The binder covers a small patch on a helix-turn-helix domain-containing protein from Alcaligenes: two helices, the turn between them and nearby loop residues, with polar and charged groups surrounding small nonpolar ones. The binder is an antibody Fv. Every structure here is a prediction, and each reported effect rests on a computed assessment of the interface, not a measurement.

Target sequence: MFTFGQRLKEERERIGLSQADFGALAGVSKVSQINYEKDVRSPDAKYLCALHENKIDTCYLLSGIRAANGPTIADELAGLSDAWEAVDWALAEAKKTLPPEKKRKAAEALYMAVKHGEGEAKPLARLMSKAA

Starting binder: VH: EVQLQESGPSLVKPSQTLSLTCSVTGDPSSSDLWSWIRKFPGNKLEYMGYIHKSGNTYYHPSLKSRISITRDTSKNQHYLQLSSVTTEDTATYYCANEDFDYWGEGTLVTVSA VL: DIVLTQSPATLSVTPGDSVSLSCRASQSVYRELHWYQQKSHESPRLLIKYATELMSGIPSRFSGSGSGTDFTLSINSVETEDFGMYFCQQLSLLPLTFGGGTKLEIK

Co-folded model of the target and the binder:
Amino acid sequence: MFTFGQRLKEERERIGLSQADFGALAGVSKVSQINYEKDVRSPDAKYLCALHENKIDTCYLLSGIRAANGPTIADELAGLSDAWEAVDWALAEAKKTLPPEKKRKAAEALYMAVKHGEGEAKPLARLMSKAA
Amino acid sequence: EVQLQESGPSLVKPSQTLSLTCSVTGDPSSSDLWSWIRKFPGNKLEYMGYIHKSGNTYYHPSLKSRISITRDTSKNQHYLQLSSVTTEDTATYYCANEDFDYWGEGTLVTVSA
Amino acid sequence: DIVLTQSPATLSVTPGDSVSLSCRASQSVYRELHWYQQKSHESPRLLIKYATELMSGIPSRFSGSGSGTDFTLSINSVETEDFGMYFCQQLSLLPLTFGGGTKLEIK
């Protein structure tokens, strides 16, 4: 697996910055940046905080596992709206109704299921409507 | 091998802009960035900043509002501009290569009314 | 900013003496420290890079040691041409910084 320094180099090259310019984002010299990328020594927390503030994926740097890009509020609203629409669609197709409170709980459950990769909104909503 | 030479006016009035040129000869491609350093009366040295071959710059935080470093790659020249100078900017100005093993001869700039 | 404190401020010696010049950093700069000599009306001359690497053309009587926060420039058997100012410079954090210097002068 890649080392911290190898992941750091990978992320810098993905962004297209030189070692000097990338290091300057975090207040370190080119020499320090080179030494971090070669695993000669590790950066401190101030360095990592500065990278984070500049939108570098520090979770990947530390763990080797890419951080899931957290959804924006707009992304969350779109996902929940899609789930709500899918519930309404499935209820109409099944010629069923639900009280508003139960419809909300169904939409929330559907949103979480889609978010966790359990399926697509409309097929899951149809399955849910038949169980009810 | 590289050779560096600073040039520009030796006397600047307060509130004006100090403008200097660093001319690079020899093998300028041996270095990715070029630095400006100044030495005040009393032997205090201050790193001012650099320009990278990418065009990106770094400036000392205390100078950031007044400093500009630019380049002309076709002439192998780098330029320092320091605006709104005061007598406290009186110093010998040097340019240097990335590894600081080559320095210009230095140019004294006096800021005086 | 990293502060480099050089001591002594002035060192008076006779040619042939061996001397040590100190540079102390306010925080670790690892081995990213350079030593310079500067004579009157000249530009700085790089003597030692990365704490211990003697530059080409610099006499072997010069040597550097240390890491972290404490660094030493040693001159074994000072010659008359060695008198002048000596500066250290850290290259770990931006902005790069220099020490206040040590003046090596004839006794």

Binder residues carry H: or L: for the heavy or light chain, numbered sequentially along each; target residues have no prefix. At the start, the heavy chain hydrogen-bonds to Ser18, Ala20 and Asp21 and forms salt bridges with Lys30. The light chain's third binding loop lies along the turn from Gly27 to Ser29, while its other loops reach Val31, Asn35 and Arg41. Each trial edits the template, meaning the best design so far.

Trial 1 changes H:histidine 52 to tyrosine and L:leucine 93 to aspartate. Per the model, binding moves downward. The tyrosine packs against Ser18 and Ala20 but lacks the histidine's hydrogen bond to Ser18. The aspartate trades nonpolar contact with Val28 for a salt bridge to Lys46, and L:Ser92 loses a hydrogen bond to Ser32. The new contacts apparently do not repay these losses.

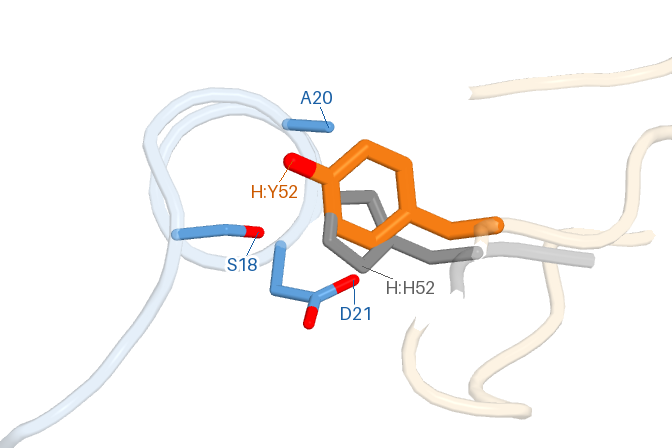
H:histidine 52 to tyrosine beside Ser18, Ala20 and Asp21, with the old side chain gray, the new one orange and target residues blue. Only one of the repeated predictions is pictured each time, with dashes for its possible hydrogen bonds; the discussion ignores those that don't recur across predictions.

Trial 2 changes H:aspartate 32 to glutamate and L:serine 92 to methionine. This variant's predicted hold on the target is stronger. The longer acid keeps the salt bridge to Lys30. Methionine gives up the side-chain hydrogen bond to Ser32 but retains the backbone bonds to Ser29 and Ser32. These contacts do not explain the gain. Both edits enter the template.

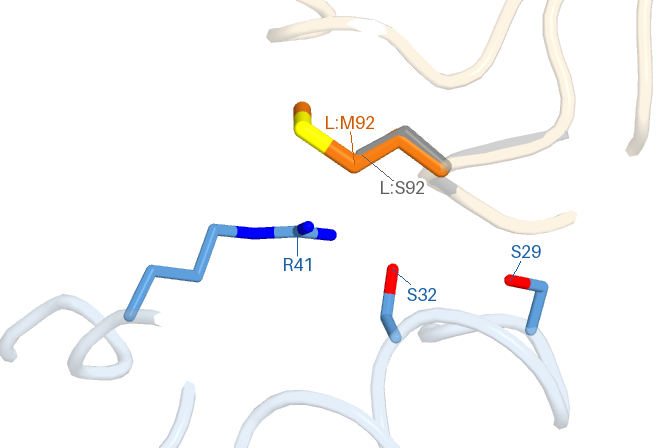
L:serine 92 to methionine, with Ser29, Ser32 and Arg41.

Trial 3 changes L:tyrosine 30 to glycine and L:leucine 94 to serine. The predicted effect is much weaker binding. In the template, the tyrosine rests against Arg41, while the leucine covers Ala24, Gly27, Val28 and Ser29. The variant has no reliable predicted placement, so its contacts are unknown, but both edits remove substantial packing surface.

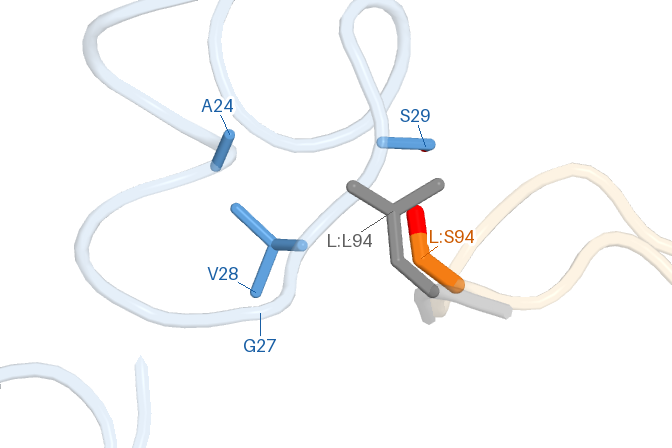
L:leucine 94 to serine, with Ala24, Gly27, Val28 and Ser29.

Trial 4 changes H:glutamate 32 to lysine and L:leucine 91 to isoleucine. The computed effect on binding, judged against the template, is a reduction. The salt bridge with Lys30 gives way to two positive charges close together. Isoleucine keeps the backbone bond to Ser29 and adds contact with Val31, and H:Tyr50 gains a hydrogen bond to Asp21, so charge repulsion is the more plausible cause.

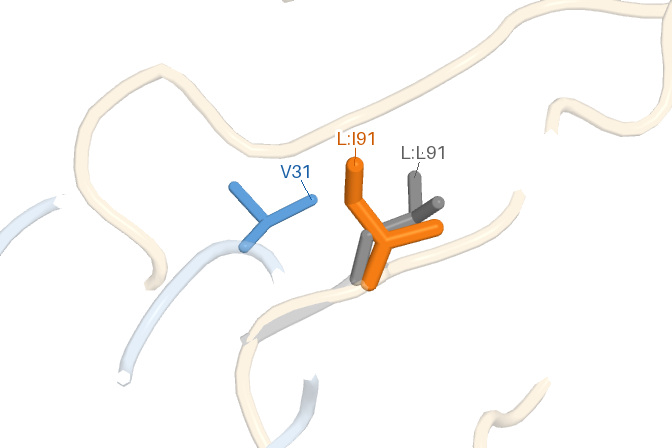
L:leucine 91 to isoleucine, next to Val31.

In trial 5, changing L:glutamate 32 to glycine and L:tyrosine 50 to leucine is expected to weaken binding greatly. The glutamate's salt bridge to Arg41 and hydrogen bond to Asn35 disappear, as does the packing of both residues against Val31. Neither replacement keeps a lasting contact. L:Met92 now touches Val31 and Ser32, apparently too little to compensate.

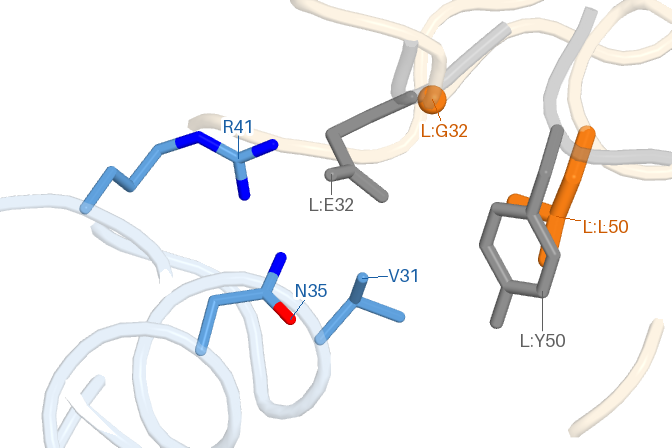
L:glutamate 32 to glycine and L:tyrosine 50 to leucine, with Val31, Asn35 and Arg41.

Trial 6 changes H:glutamate 32 to tyrosine and L:leucine 96 to methionine. Modelled binding falls sharply, and the binder's position becomes uncertain. Tyrosine cannot replace the acid's salt bridge to Lys30, whereas the leucine only grazes Ser29 in the template. Together with trial 4, this suggests that H:32 needs a negative charge, though neither trial isolates it.

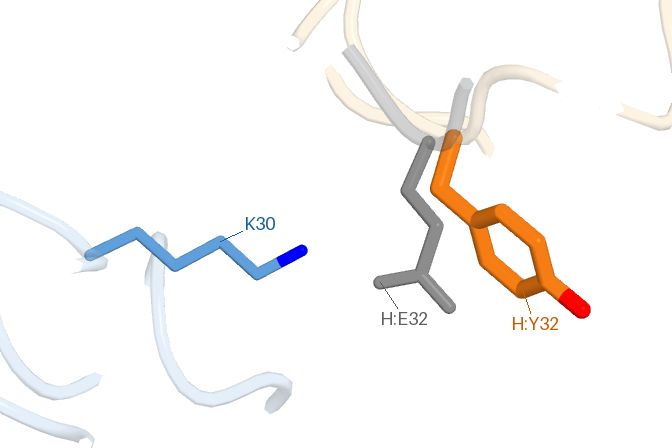
H:glutamate 32 to tyrosine, near Lys30.

Trial 7 changes H:tyrosine 50 to methionine and H:asparagine 56 to tyrosine. The predicted hold is far weaker, with no dependable arrangement of the complex. Methionine lacks the hydroxyl that bonds to the Ala20 backbone, and a bulky ring may fit poorly where the small asparagine amide bonds to Asp21.

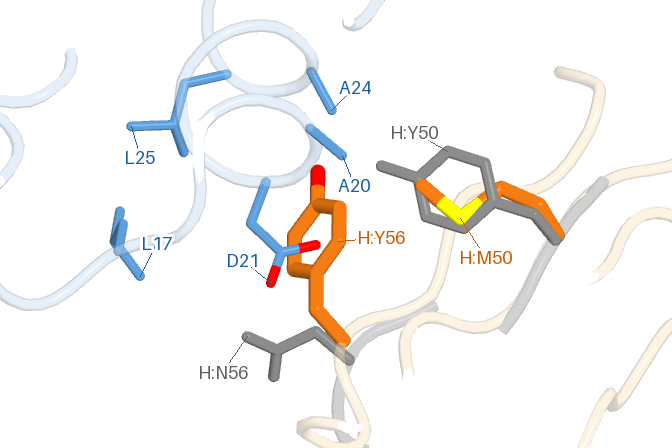
H:tyrosine 50 to methionine and H:asparagine 56 to tyrosine, overlaid on the template's pose near Ala20, Asp21 and Ala24.

Trial 8 changes H:tyrosine 50 to phenylalanine and L:leucine 94 to lysine. Binding is predicted to get much weaker, and the model cannot settle on a placement. Phenylalanine keeps the ring but drops the hydroxyl that reaches Ala20. Lysine would bring a charge to the largely nonpolar surface around Ala24 and Val28. Either could be responsible.

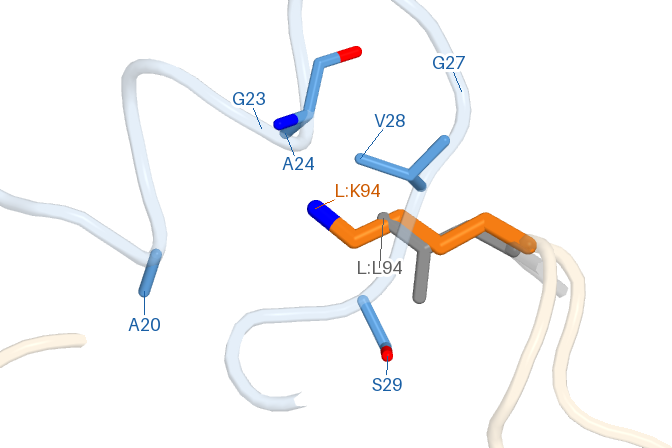
L:leucine 94 to lysine, overlaid on the template's pose near Ala24, Gly27, Val28 and Ser29.

Trial 9 changes L:glutamate 32 to aspartate and L:leucine 93 to phenylalanine. Against the template, the predicted effect is an improvement. The shorter acid keeps the Arg41 salt bridge but loses the Asn35 bond and its packing on Val31 and Arg41; H:His52 also loses its bond to Ser18. Phenylalanine still lies against Val28. Its broader face may cover the valine better, though the contacts alone do not account for the gain. Both edits are carried forward.

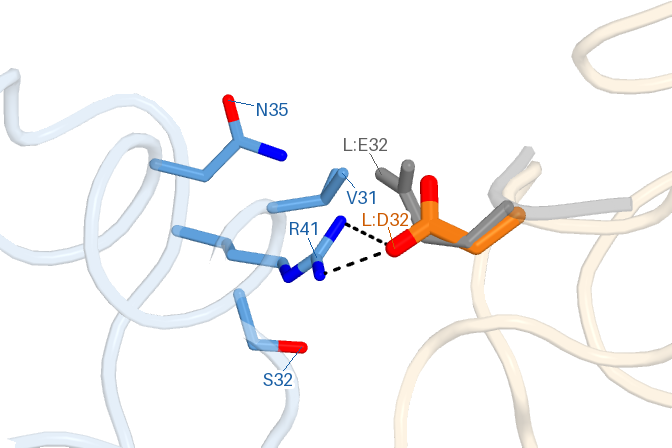
L:glutamate 32 to aspartate, with Val31, Ser32, Asn35 and Arg41.

In trial 10, changing H:histidine 52 to glutamine and L:phenylalanine 93 to isoleucine is expected to weaken binding. Glutamine replaces packing on Ser18 with hydrogen bonds to Ser18 and Asp21, but isoleucine only brushes Gly27 and Val28. Also lost are the bonds from H:Tyr50 to Ala20 and H:Ser54 to Asp21, and a contact the template makes between L:Met92 and Arg41. As in trial 1, a decline accompanies poorer coverage of Val28.

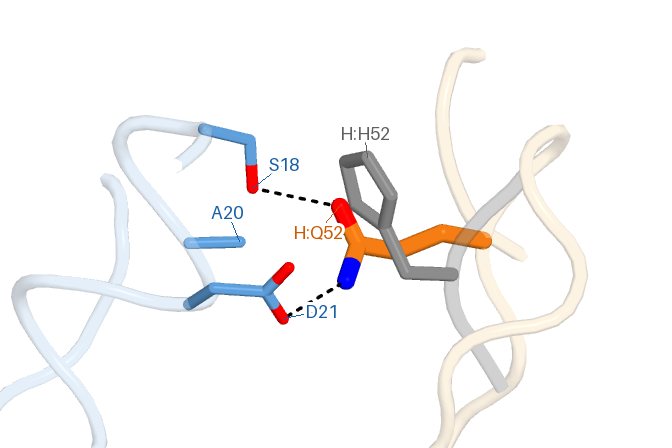
H:histidine 52 to glutamine, with Ser18, Ala20 and Asp21.

Trial 11 changes H:serine 54 to alanine and L:leucine 94 to serine. Per the model, binding drops steeply, leaving no trustworthy pose. Alanine cannot donate the serine's hydrogen bond to Asp21, and L:94 again loses the bulk that covers the turn. Their separate costs are unknown.

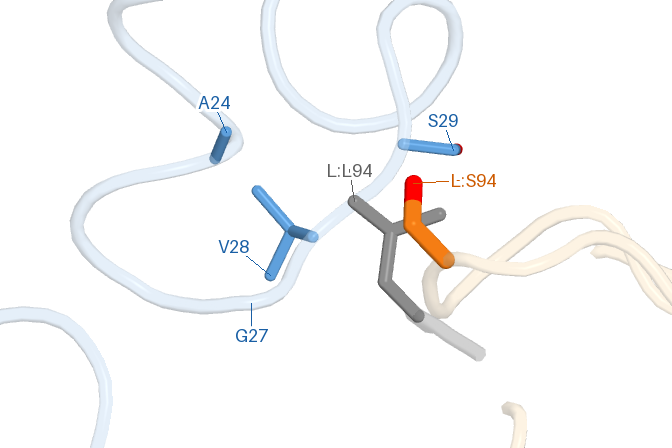
L:leucine 94 to serine, facing Ala24 and the turn from Gly27 to Ser29.

Trial 12 changes H:histidine 52 to serine and L:methionine 92 to serine. The variant's computed hold is stronger. H:Ser52 exchanges packing on Ser18 for a hydrogen bond to Asp21, while H:Glu32 gains a bond to Ser18 and H:Leu33 meets Ala20. The smaller residue may let the heavy chain settle closer. L:92 returns to its starting identity, losing contact with Arg41 but keeping its backbone bonds. Both edits join the template.

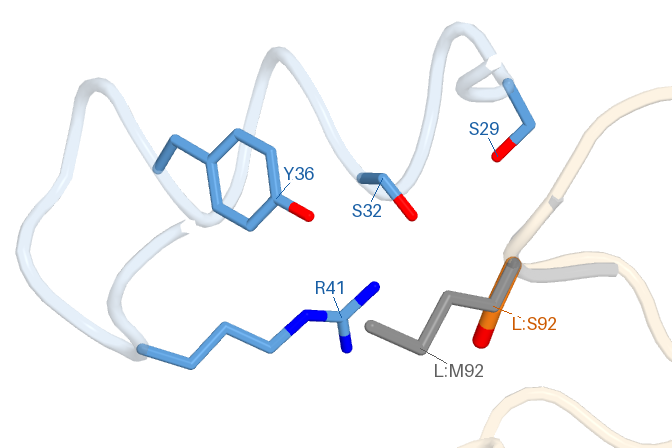
L:methionine 92 to serine, with Ser29, Ser32, Tyr36 and Arg41.

Trial 13 changes H:serine 52 to arginine and L:leucine 94 to serine. The expected result is far weaker binding, and no clear binding geometry emerges. Arginine could in principle pair with Asp21, but may be too large for the serine's place. Every trial replacing L:Leu94 has fared very poorly, which points to its packing on the turn, although a second edit is always present.

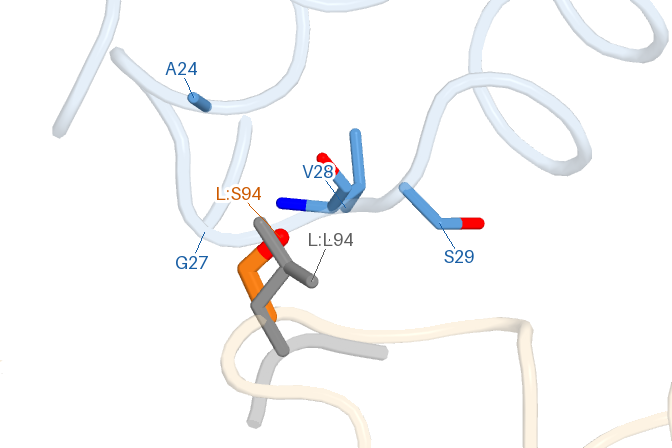
L:leucine 94 to serine, set against Ala24, Gly27, Val28 and Ser29.

Trial 14 changes H:tyrosine 50 to leucine and L:tyrosine 30 to lysine. The predicted effect is a large reduction, again without a credible pose. Lysine would put a positive charge where the ring lies against Arg41, inviting repulsion. H:Tyr50 only skims Ala20 and Ala24 in this template, but its ring might also support the neighboring loops.

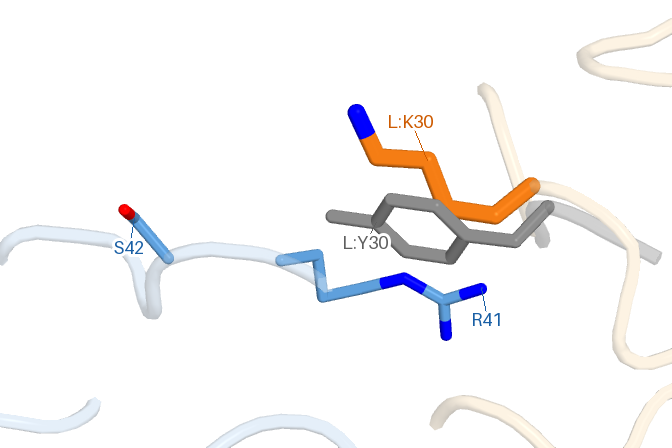
L:tyrosine 30 to lysine, near Arg41 and Ser42.

The best design is the template from trial 12, which has a confidently modelled interface and is predicted to bind far better than the start. It differs by H:Glu32, H:Ser52, L:Asp32 and L:Phe93.

Final binder: VH: EVQLQESGPSLVKPSQTLSLTCSVTGDPSSSELWSWIRKFPGNKLEYMGYISKSGNTYYHPSLKSRISITRDTSKNQHYLQLSSVTTEDTATYYCANEDFDYWGEGTLVTVSA VL: DIVLTQSPATLSVTPGDSVSLSCRASQSVYRDLHWYQQKSHESPRLLIKYATELMSGIPSRFSGSGSGTDFTLSINSVETEDFGMYFCQQLSFLPLTFGGGTKLEIK

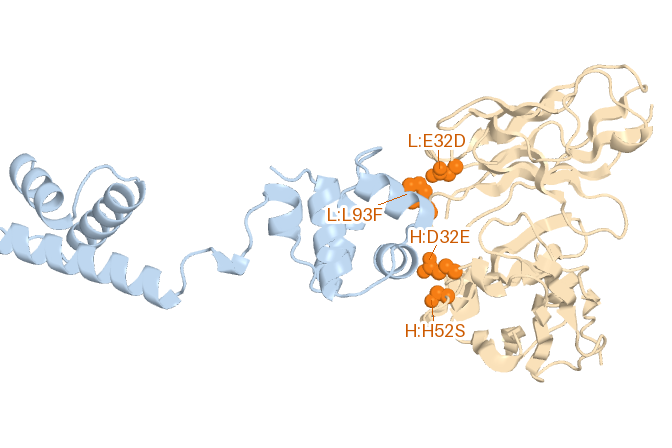
The whole final complex, with the target pale blue, the binder pale orange and side chains that differ from the start as orange spheres.

For this target, the predictions favor acids facing its two positive charges: H:Glu32 and H:Glu98 at Lys30, and L:Asp32 at Arg41. H:Glu32 also sits near the like-charged Asp21, which seems tolerated. Asp21 itself is best served by small hydrogen-bond donors at H:52, H:54 and H:56.

Along the turn, the predictions favor leucine at L:94 and phenylalanine at L:93 over Val28. L:91, L:92 and L:94 also hydrogen-bond through their backbones, which may be why L:92 accepts either serine or methionine. Tyrosines are worth retaining at L:30 against Arg41, at L:50 against Val31, and at H:50.

Because the edits come in pairs, these preferences remain inferences. They argue against positive charges beside Lys30 or Arg41, bulky residues around Asp21, and polar or charged replacements for the side chains covering the turn.